Target, a bacterial DUF2190 family protein: MASGPAKFVQEGGSIDYTPGADVLVGAVVVQADLIGITQAPIKAGQLGSIAVTGVFDFNKAVGAGSAIPAGTLTYWDAAAQNATKNAAAGANKLIGKAVKATVDADTIVRVRLQQ

Starting nanobody (numbered sequentially along the chain): QVQLQESGGGLVQAGGSLRLSCVASGRTDYINQMVWFRQAPGKERKFVAAINLGAIEYAESVKGRFTISRDNAKNTVHLQMNSLKPEDTAVYYCHSHVVFLGAAYWGKGTQVTVSS

None of these binders was made or assayed; all structures and binding effects are predictions.

## Round 1: CDR1 and CDR2

The first swaps were p.Gln33Asn/p.Asn52Pro/p.Ala55Thr. Binder Gln33 hydrogen-bonded to target Asn59 and the Lys60 backbone, Asn52 bonded to target Asn82 and the Ala80 and Gln81 backbone, and Ala55 rested against target Ala80.

The calculation strongly disfavored the trio and gave no reliable binding mode. Shortening residue 33 or straining CDR2 with proline could have been responsible.

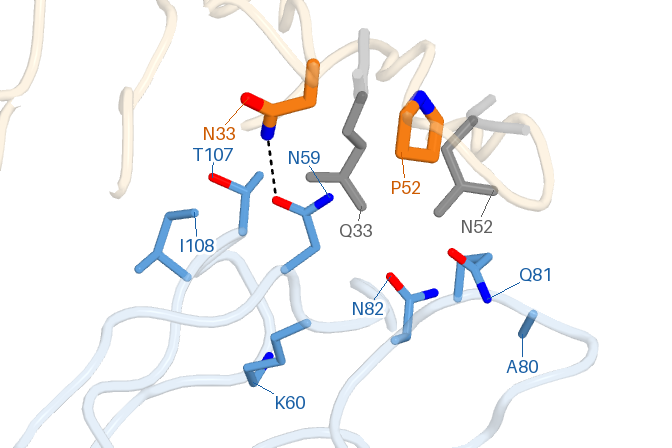
Binder swaps p.Gln33Asn/p.Asn52Pro near target Asn59, Lys60 and Asn82, with old side chains gray, new ones orange and the target blue. The close-ups each come from a single predicted structure, whose polar contacts are dashed; the discussion ignores those that don't recur across predictions.

## Round 2: CDR2 and CDR3

In p.Glu57Ser/p.His97Tyr/p.Val99Tyr, binder Glu57 had grazed target Val62. His97 had touched target Ile108 and bonded through its backbone to target Asn59, while Val99 had lain against target Asp57 and Phe58.

The variant was predicted to bind far more weakly and could not be placed confidently. Two tyrosines may have crowded the target's strands.

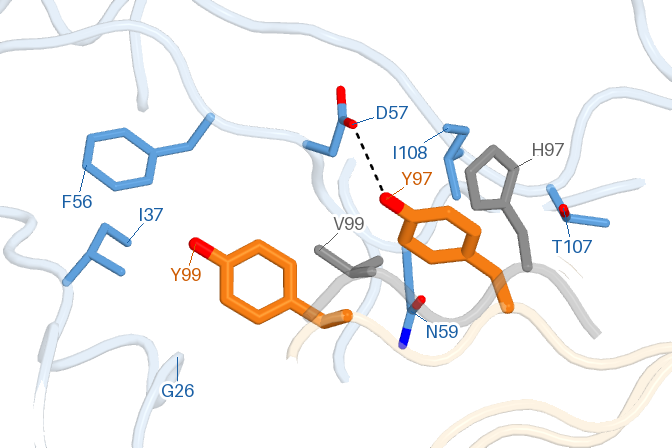
Binder p.His97Tyr/p.Val99Tyr near target Asp57, Asn59 and Ile108.

## Round 3: position 33

Alone, p.Gln33Arg replaced the glutamine that bonded to target Asn59 and Lys60.

Predicted binding was essentially unchanged, so the parent stayed. Arg33 leaned on target Asn59 and bonded to target Asn82 and the Lys60 and Thr107 backbone. Binder Glu57 gained a bond to target Asn82 as binder Asn52 lost one. The gains and losses apparently cancelled.

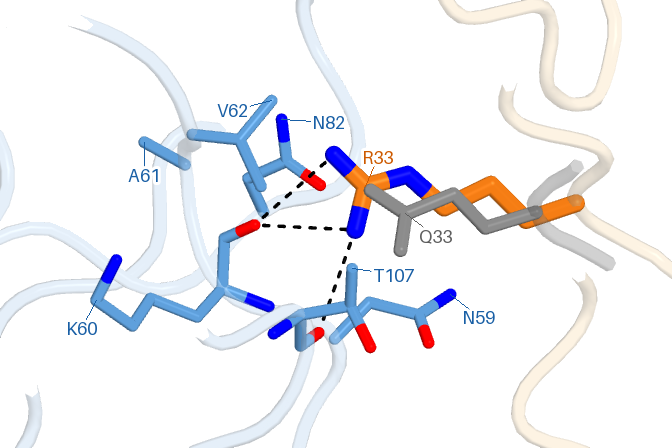
Binder p.Gln33Arg near target Asn59, Lys60, Asn82 and Thr107.

## Round 4: CDR1 and CDR3

Next came p.Gln33Arg/p.His97Asn/p.Phe100Leu. Binder Gln33 and His97 both engaged target Asn59, and Phe100 covered target Val25.

These swaps were predicted to diminish binding sharply, leaving no dependable pose. Arginine alone had been tolerated, which suggested trouble in CDR3, perhaps from losing the broad aromatic ring.

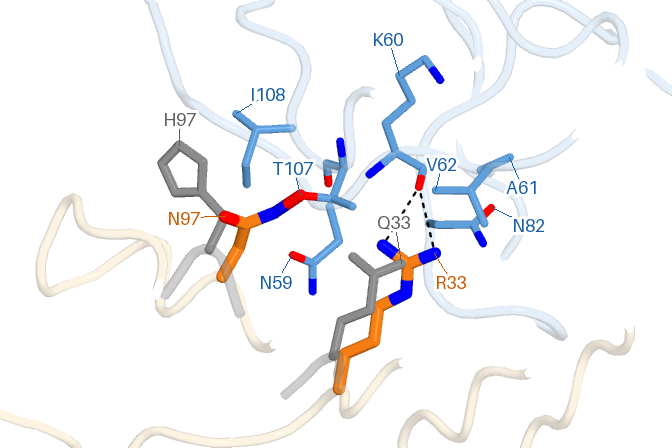
Binder p.Gln33Arg/p.His97Asn near target Asn59, Thr107 and Ile108.

## Round 5: position 35

The swap p.Val35Glu changed a small hydrophobic side chain that sat against target Thr107.

It was heavily disfavored by the calculation, and no convincing complex emerged. Burying a carboxylate there probably cost more in lost hydration than it could repay.

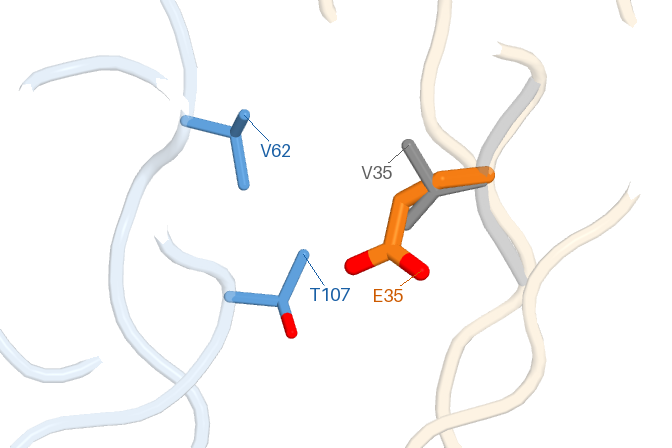
Binder p.Val35Glu, overlaid on the parent's pose, near target Val62 and Thr107.

## Round 6: CDR1 and CDR3

The set p.Gln33Tyr/p.His97Thr/p.Val99Asn altered both binder residues bonded to target Asn59, plus the valine against target Asp57 and Phe58.

Much weaker binding was predicted, with the orientation unresolved. A rigid ring at 33 or a polar group at 99 may have fitted poorly, but neither was tried alone.

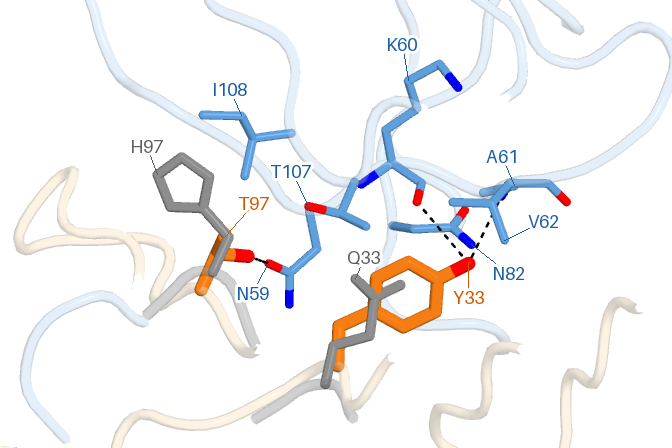
Binder p.Gln33Tyr/p.His97Thr near target Asn59, Lys60 and Ile108.

## Round 7: position 33

With p.Gln33Asp, an acid replaced the amide that reached target Asn59 and the Lys60 backbone.

The swap was predicted to diminish binding greatly and yielded no trustworthy pose. Unlike glutamine and arginine, aspartate is short and cannot donate side-chain hydrogen bonds, which likely mattered beside the target's backbone carbonyls.

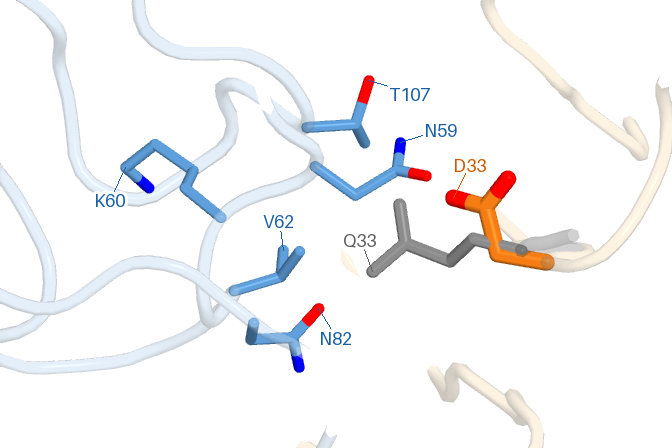
Binder p.Gln33Asp, overlaid on the parent's pose, near target Asn59, Lys60 and Thr107.

## Round 8: position 97

The single swap p.His97Asn changed the residue that touched target Ile108 and made a backbone bond to target Asn59.

This variant was predicted to bind more tightly and became the parent. Asn97 stayed against target Ile108 and bonded to target Thr107 instead of Asn59. Binder Tyr30 gained contact with target Val25, while binder Asn52 lost its bond to the target Gln81 backbone. The smaller amide may have let CDR3 settle more comfortably.

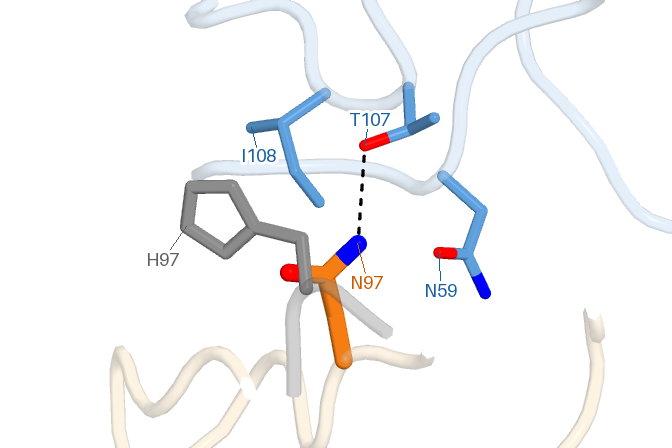
Binder p.His97Asn near target Asn59, Thr107 and Ile108.

## Round 9: CDR1 and CDR2

The new parent received p.Tyr30Phe/p.Asn32Leu/p.Asn52Gly. Binder Tyr30 lay on target Leu24 and Val25, while Asn32 and Asn52 bonded to the backbone of target Gln81 and Ala80, respectively.

The calculation strongly disfavored this set and found no credible docking arrangement. Each swap removed a polar group, though their separate effects could not be told apart here.

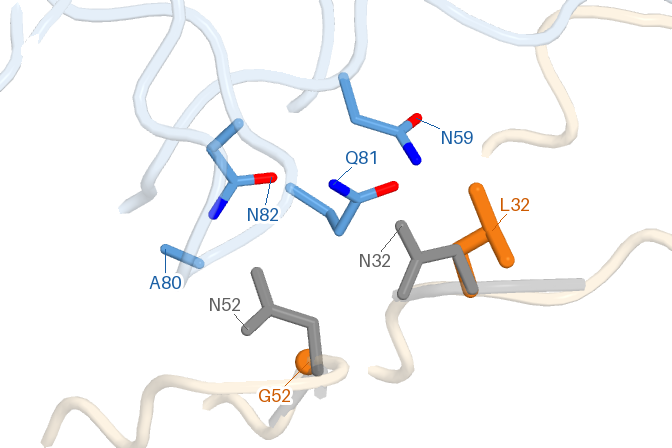
Binder p.Asn32Leu/p.Asn52Gly near target Ala80, Gln81 and Asn82.

## Round 10: position 57

In p.Glu57Phe, a ring replaced the binder glutamate that now rested against target Val62.

The variant was predicted to bind much more weakly, and its placement was uncertain. Despite the hydrophobic neighbor, this spot may have needed a flexible, polar side chain.

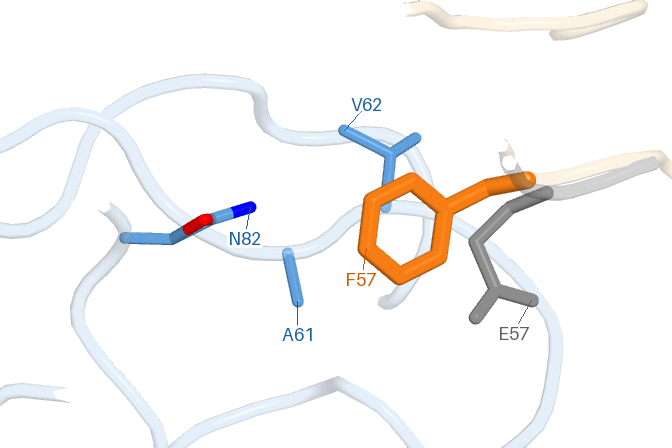
Binder p.Glu57Phe near target Ala61, Val62 and Asn82.

## Round 11: position 53

The swap p.Leu53Ile moved the branch point of a side chain lying against target Gln81.

The calculation showed no real preference, and the parent was retained. Ile53 made the same contact, so either aliphatic shape seemed adequate.

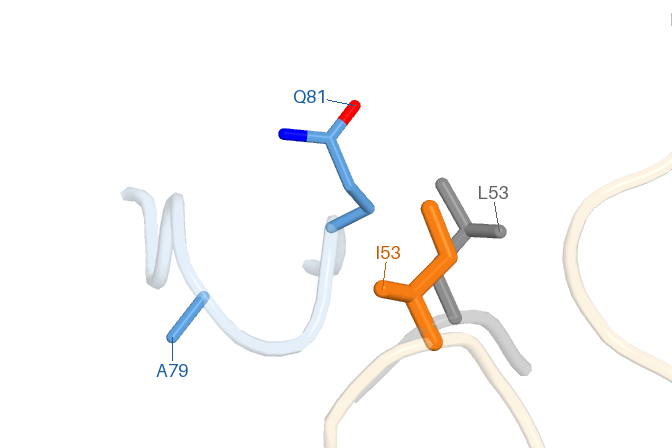
Binder p.Leu53Ile near target Ala79 and Gln81.

## Round 12: position 54

With p.Gly54Leu, a side chain appeared where the binder had only skimmed target Ala79 and Ala80.

A large drop in binding was predicted, with no well-defined complex. Leucine may have lacked room, or the CDR2 turn may have needed glycine's backbone freedom.

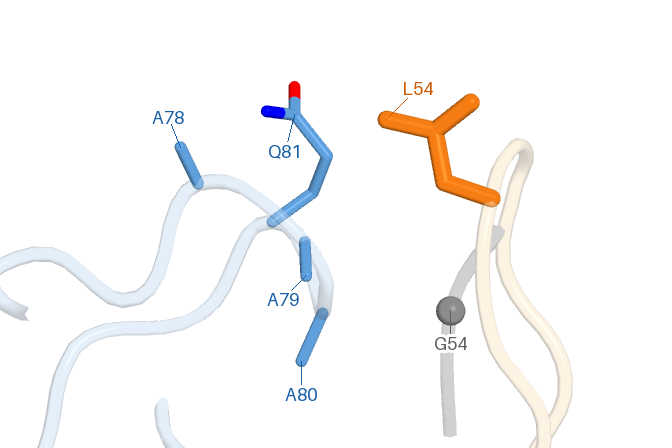
Binder p.Gly54Leu near target Ala79, Ala80 and Gln81.

## Round 13: position 30

By itself, p.Tyr30Phe removed the hydroxyl from the ring resting on target Leu24 and Val25.

This was strongly disfavored by the calculation. Phe30 kept no consistent hold on the target, although binder Asn52 regained its bond to the target Gln81 backbone. The hydroxyl may have helped organize CDR1, but the contacts did not explain so large an effect.

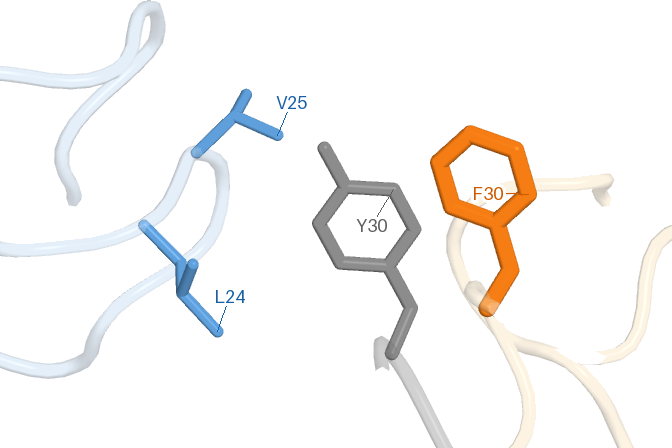
Binder p.Tyr30Phe near target Leu24 and Val25.

## Round 14: CDR1 and CDR2

Before p.Asp29Gly/p.Asn32Asp/p.Leu53Phe, binder Asp29 brushed target Leu24, Asn32 bonded to the target Gln81 backbone, and Leu53 lay against that same glutamine.

Together they were predicted to diminish binding severely. Gly29 and Phe53 kept similar contacts, and binder Asn52 again bonded to the target Gln81 backbone, but Asp32 lost its bond and only grazed target Asn59. Losing the amide donor at 32 was a plausible, unisolated cause.

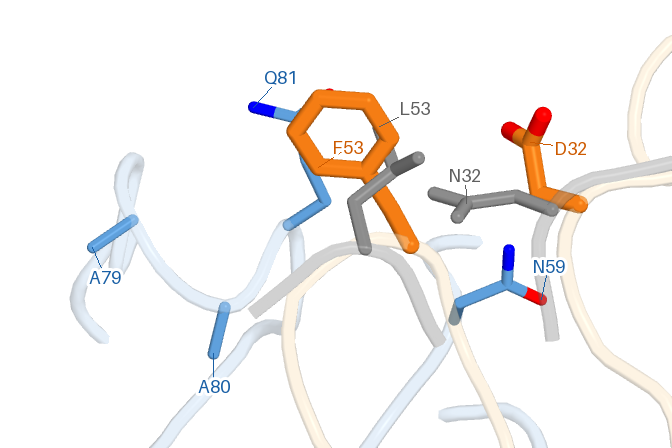
Binder p.Asn32Asp/p.Leu53Phe near target Asn59, Ala80 and Gln81.

## Round 15: CDR1 and CDR2

Then came p.Gln33Arg/p.Asn52Gly/p.Leu53Ile. In this parent, binder Gln33 only loosely touched target Asn59, Lys60, Val62, Asn82 and Thr107. Asn52 bonded to the target Ala80 backbone, and Leu53 met target Gln81.

The combination was predicted to boost binding and became the parent. Arg33 lay against target Asn59 and bonded to the target Lys60 and Thr107 backbone. Ile53 kept its contact, while Gly52 made no lasting one. Binder Asn32 gained a bond to target Asn59, and binder Glu57 one to the target Val62 backbone. Binder Tyr30 left target Val25, and binder His95 left target Thr107.

The swaps at 33 and 53 had each been neutral in earlier backgrounds. Glycine may have made room for arginine, but no swap could be credited individually.

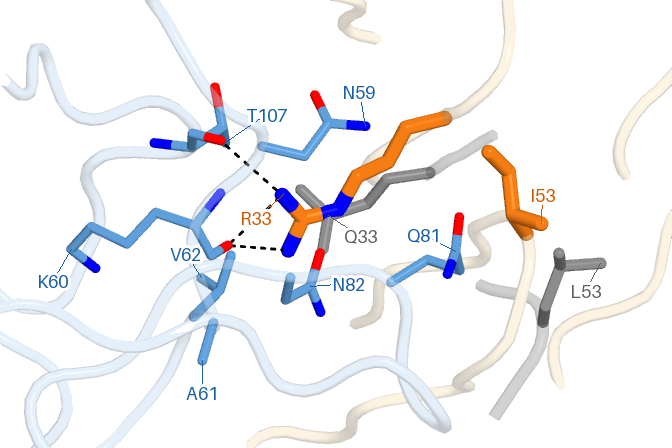
Binder p.Gln33Arg/p.Leu53Ile near target Asn59, Lys60, Gln81 and Thr107.

## Round 16: CDR2

Of the binder residues changed in p.Gly52Asn/p.Ile53Gly/p.Ile56Thr, only Ile53 had a persistent contact, with target Gln81.

The variant was predicted to bind far more weakly, with no reliable pose. Losing that contact, or reshaping the loop, could have accounted for it.

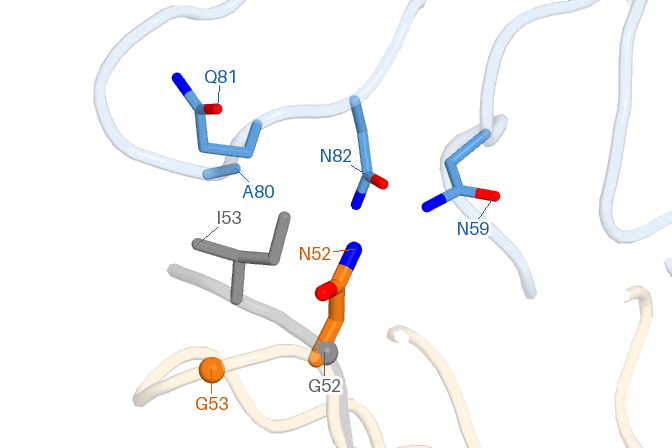
Binder p.Gly52Asn/p.Ile53Gly, overlaid on the parent's pose, near target Ala80, Gln81 and Asn82.

## Round 17: CDR1 and CDR2

In p.Tyr30Phe/p.Ile56Thr/p.Glu57Asn, binder Tyr30 and Ile56 had no stable target partners, while Glu57 bonded to the target Val62 backbone.

The calculation disfavored the set by a wide margin. None of the new residues engaged the target consistently. New bonds from binder Arg33 to target Asn82 and binder His95 to target Thr107, plus contact between binder Phe37 and target Ala105, did not compensate. Asparagine may have been too short at 57, and phenylalanine at 30 had already fared badly alone.

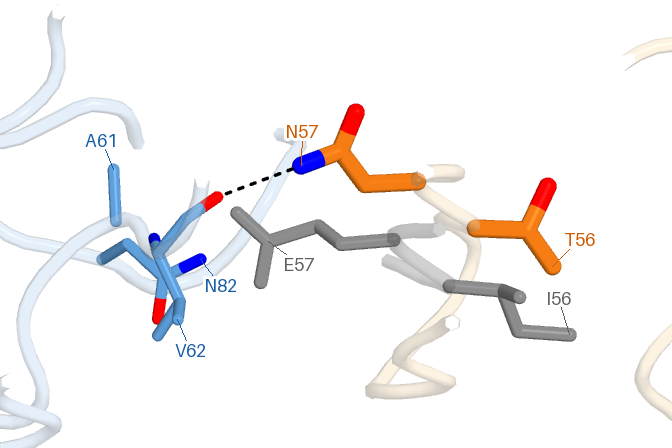
Binder p.Ile56Thr/p.Glu57Asn near target Ala61, Val62 and Asn82.

## What the predictions favor

The best design came from round 15 and carried p.Gln33Arg/p.Asn52Gly/p.Leu53Ile/p.His97Asn. It was predicted to bind far more tightly than the start, with moderate confidence in its interface.

Final sequence: QVQLQESGGGLVQAGGSLRLSCVASGRTDYINRMVWFRQAPGKERKFVAAIGIGAIEYAESVKGRFTISRDNAKNTVHLQMNSLKPEDTAVYYCHSNVVFLGAAYWGKGTQVTVSS

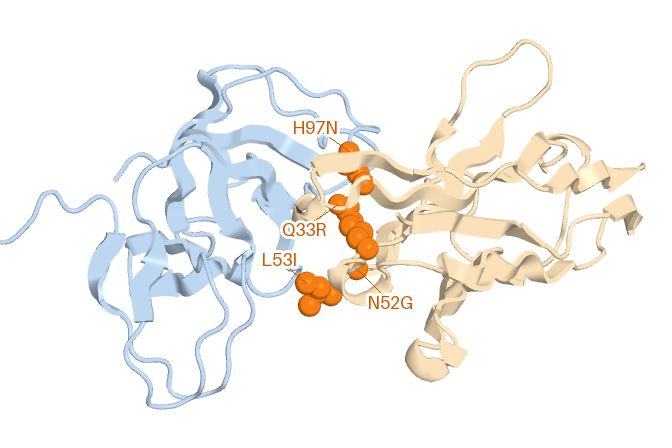
The final complex, with the target pale blue, the binder pale orange and side chains that differ from the start as orange spheres.

The predictions favored hydrogen-bond donors facing target Asn59 and the Lys60 and Thr107 backbone: an amide at binder position 32 and a long donor such as arginine at 33. They also favored a compact asparagine at binder 97 against target Ile108, and keeping binder Glu57 within reach of the target Val62 backbone.

Nonpolar binder residues surrounded this center, though most were never varied alone. Phe37 met target Thr107, Phe47 met target Val62 and Gly63, Val99 met target Asp57 and Ile108, and Phe100 met target Val25. Ala55 lay against target Ala80, and either leucine or isoleucine at 53 suited target Gln81. Glycine at 52 was favored only as part of a combination.

On the binder, the calculations argued against aspartate at 33, glutamate at 35, leucine at 54, phenylalanine at 57 and removing the Tyr30 hydroxyl.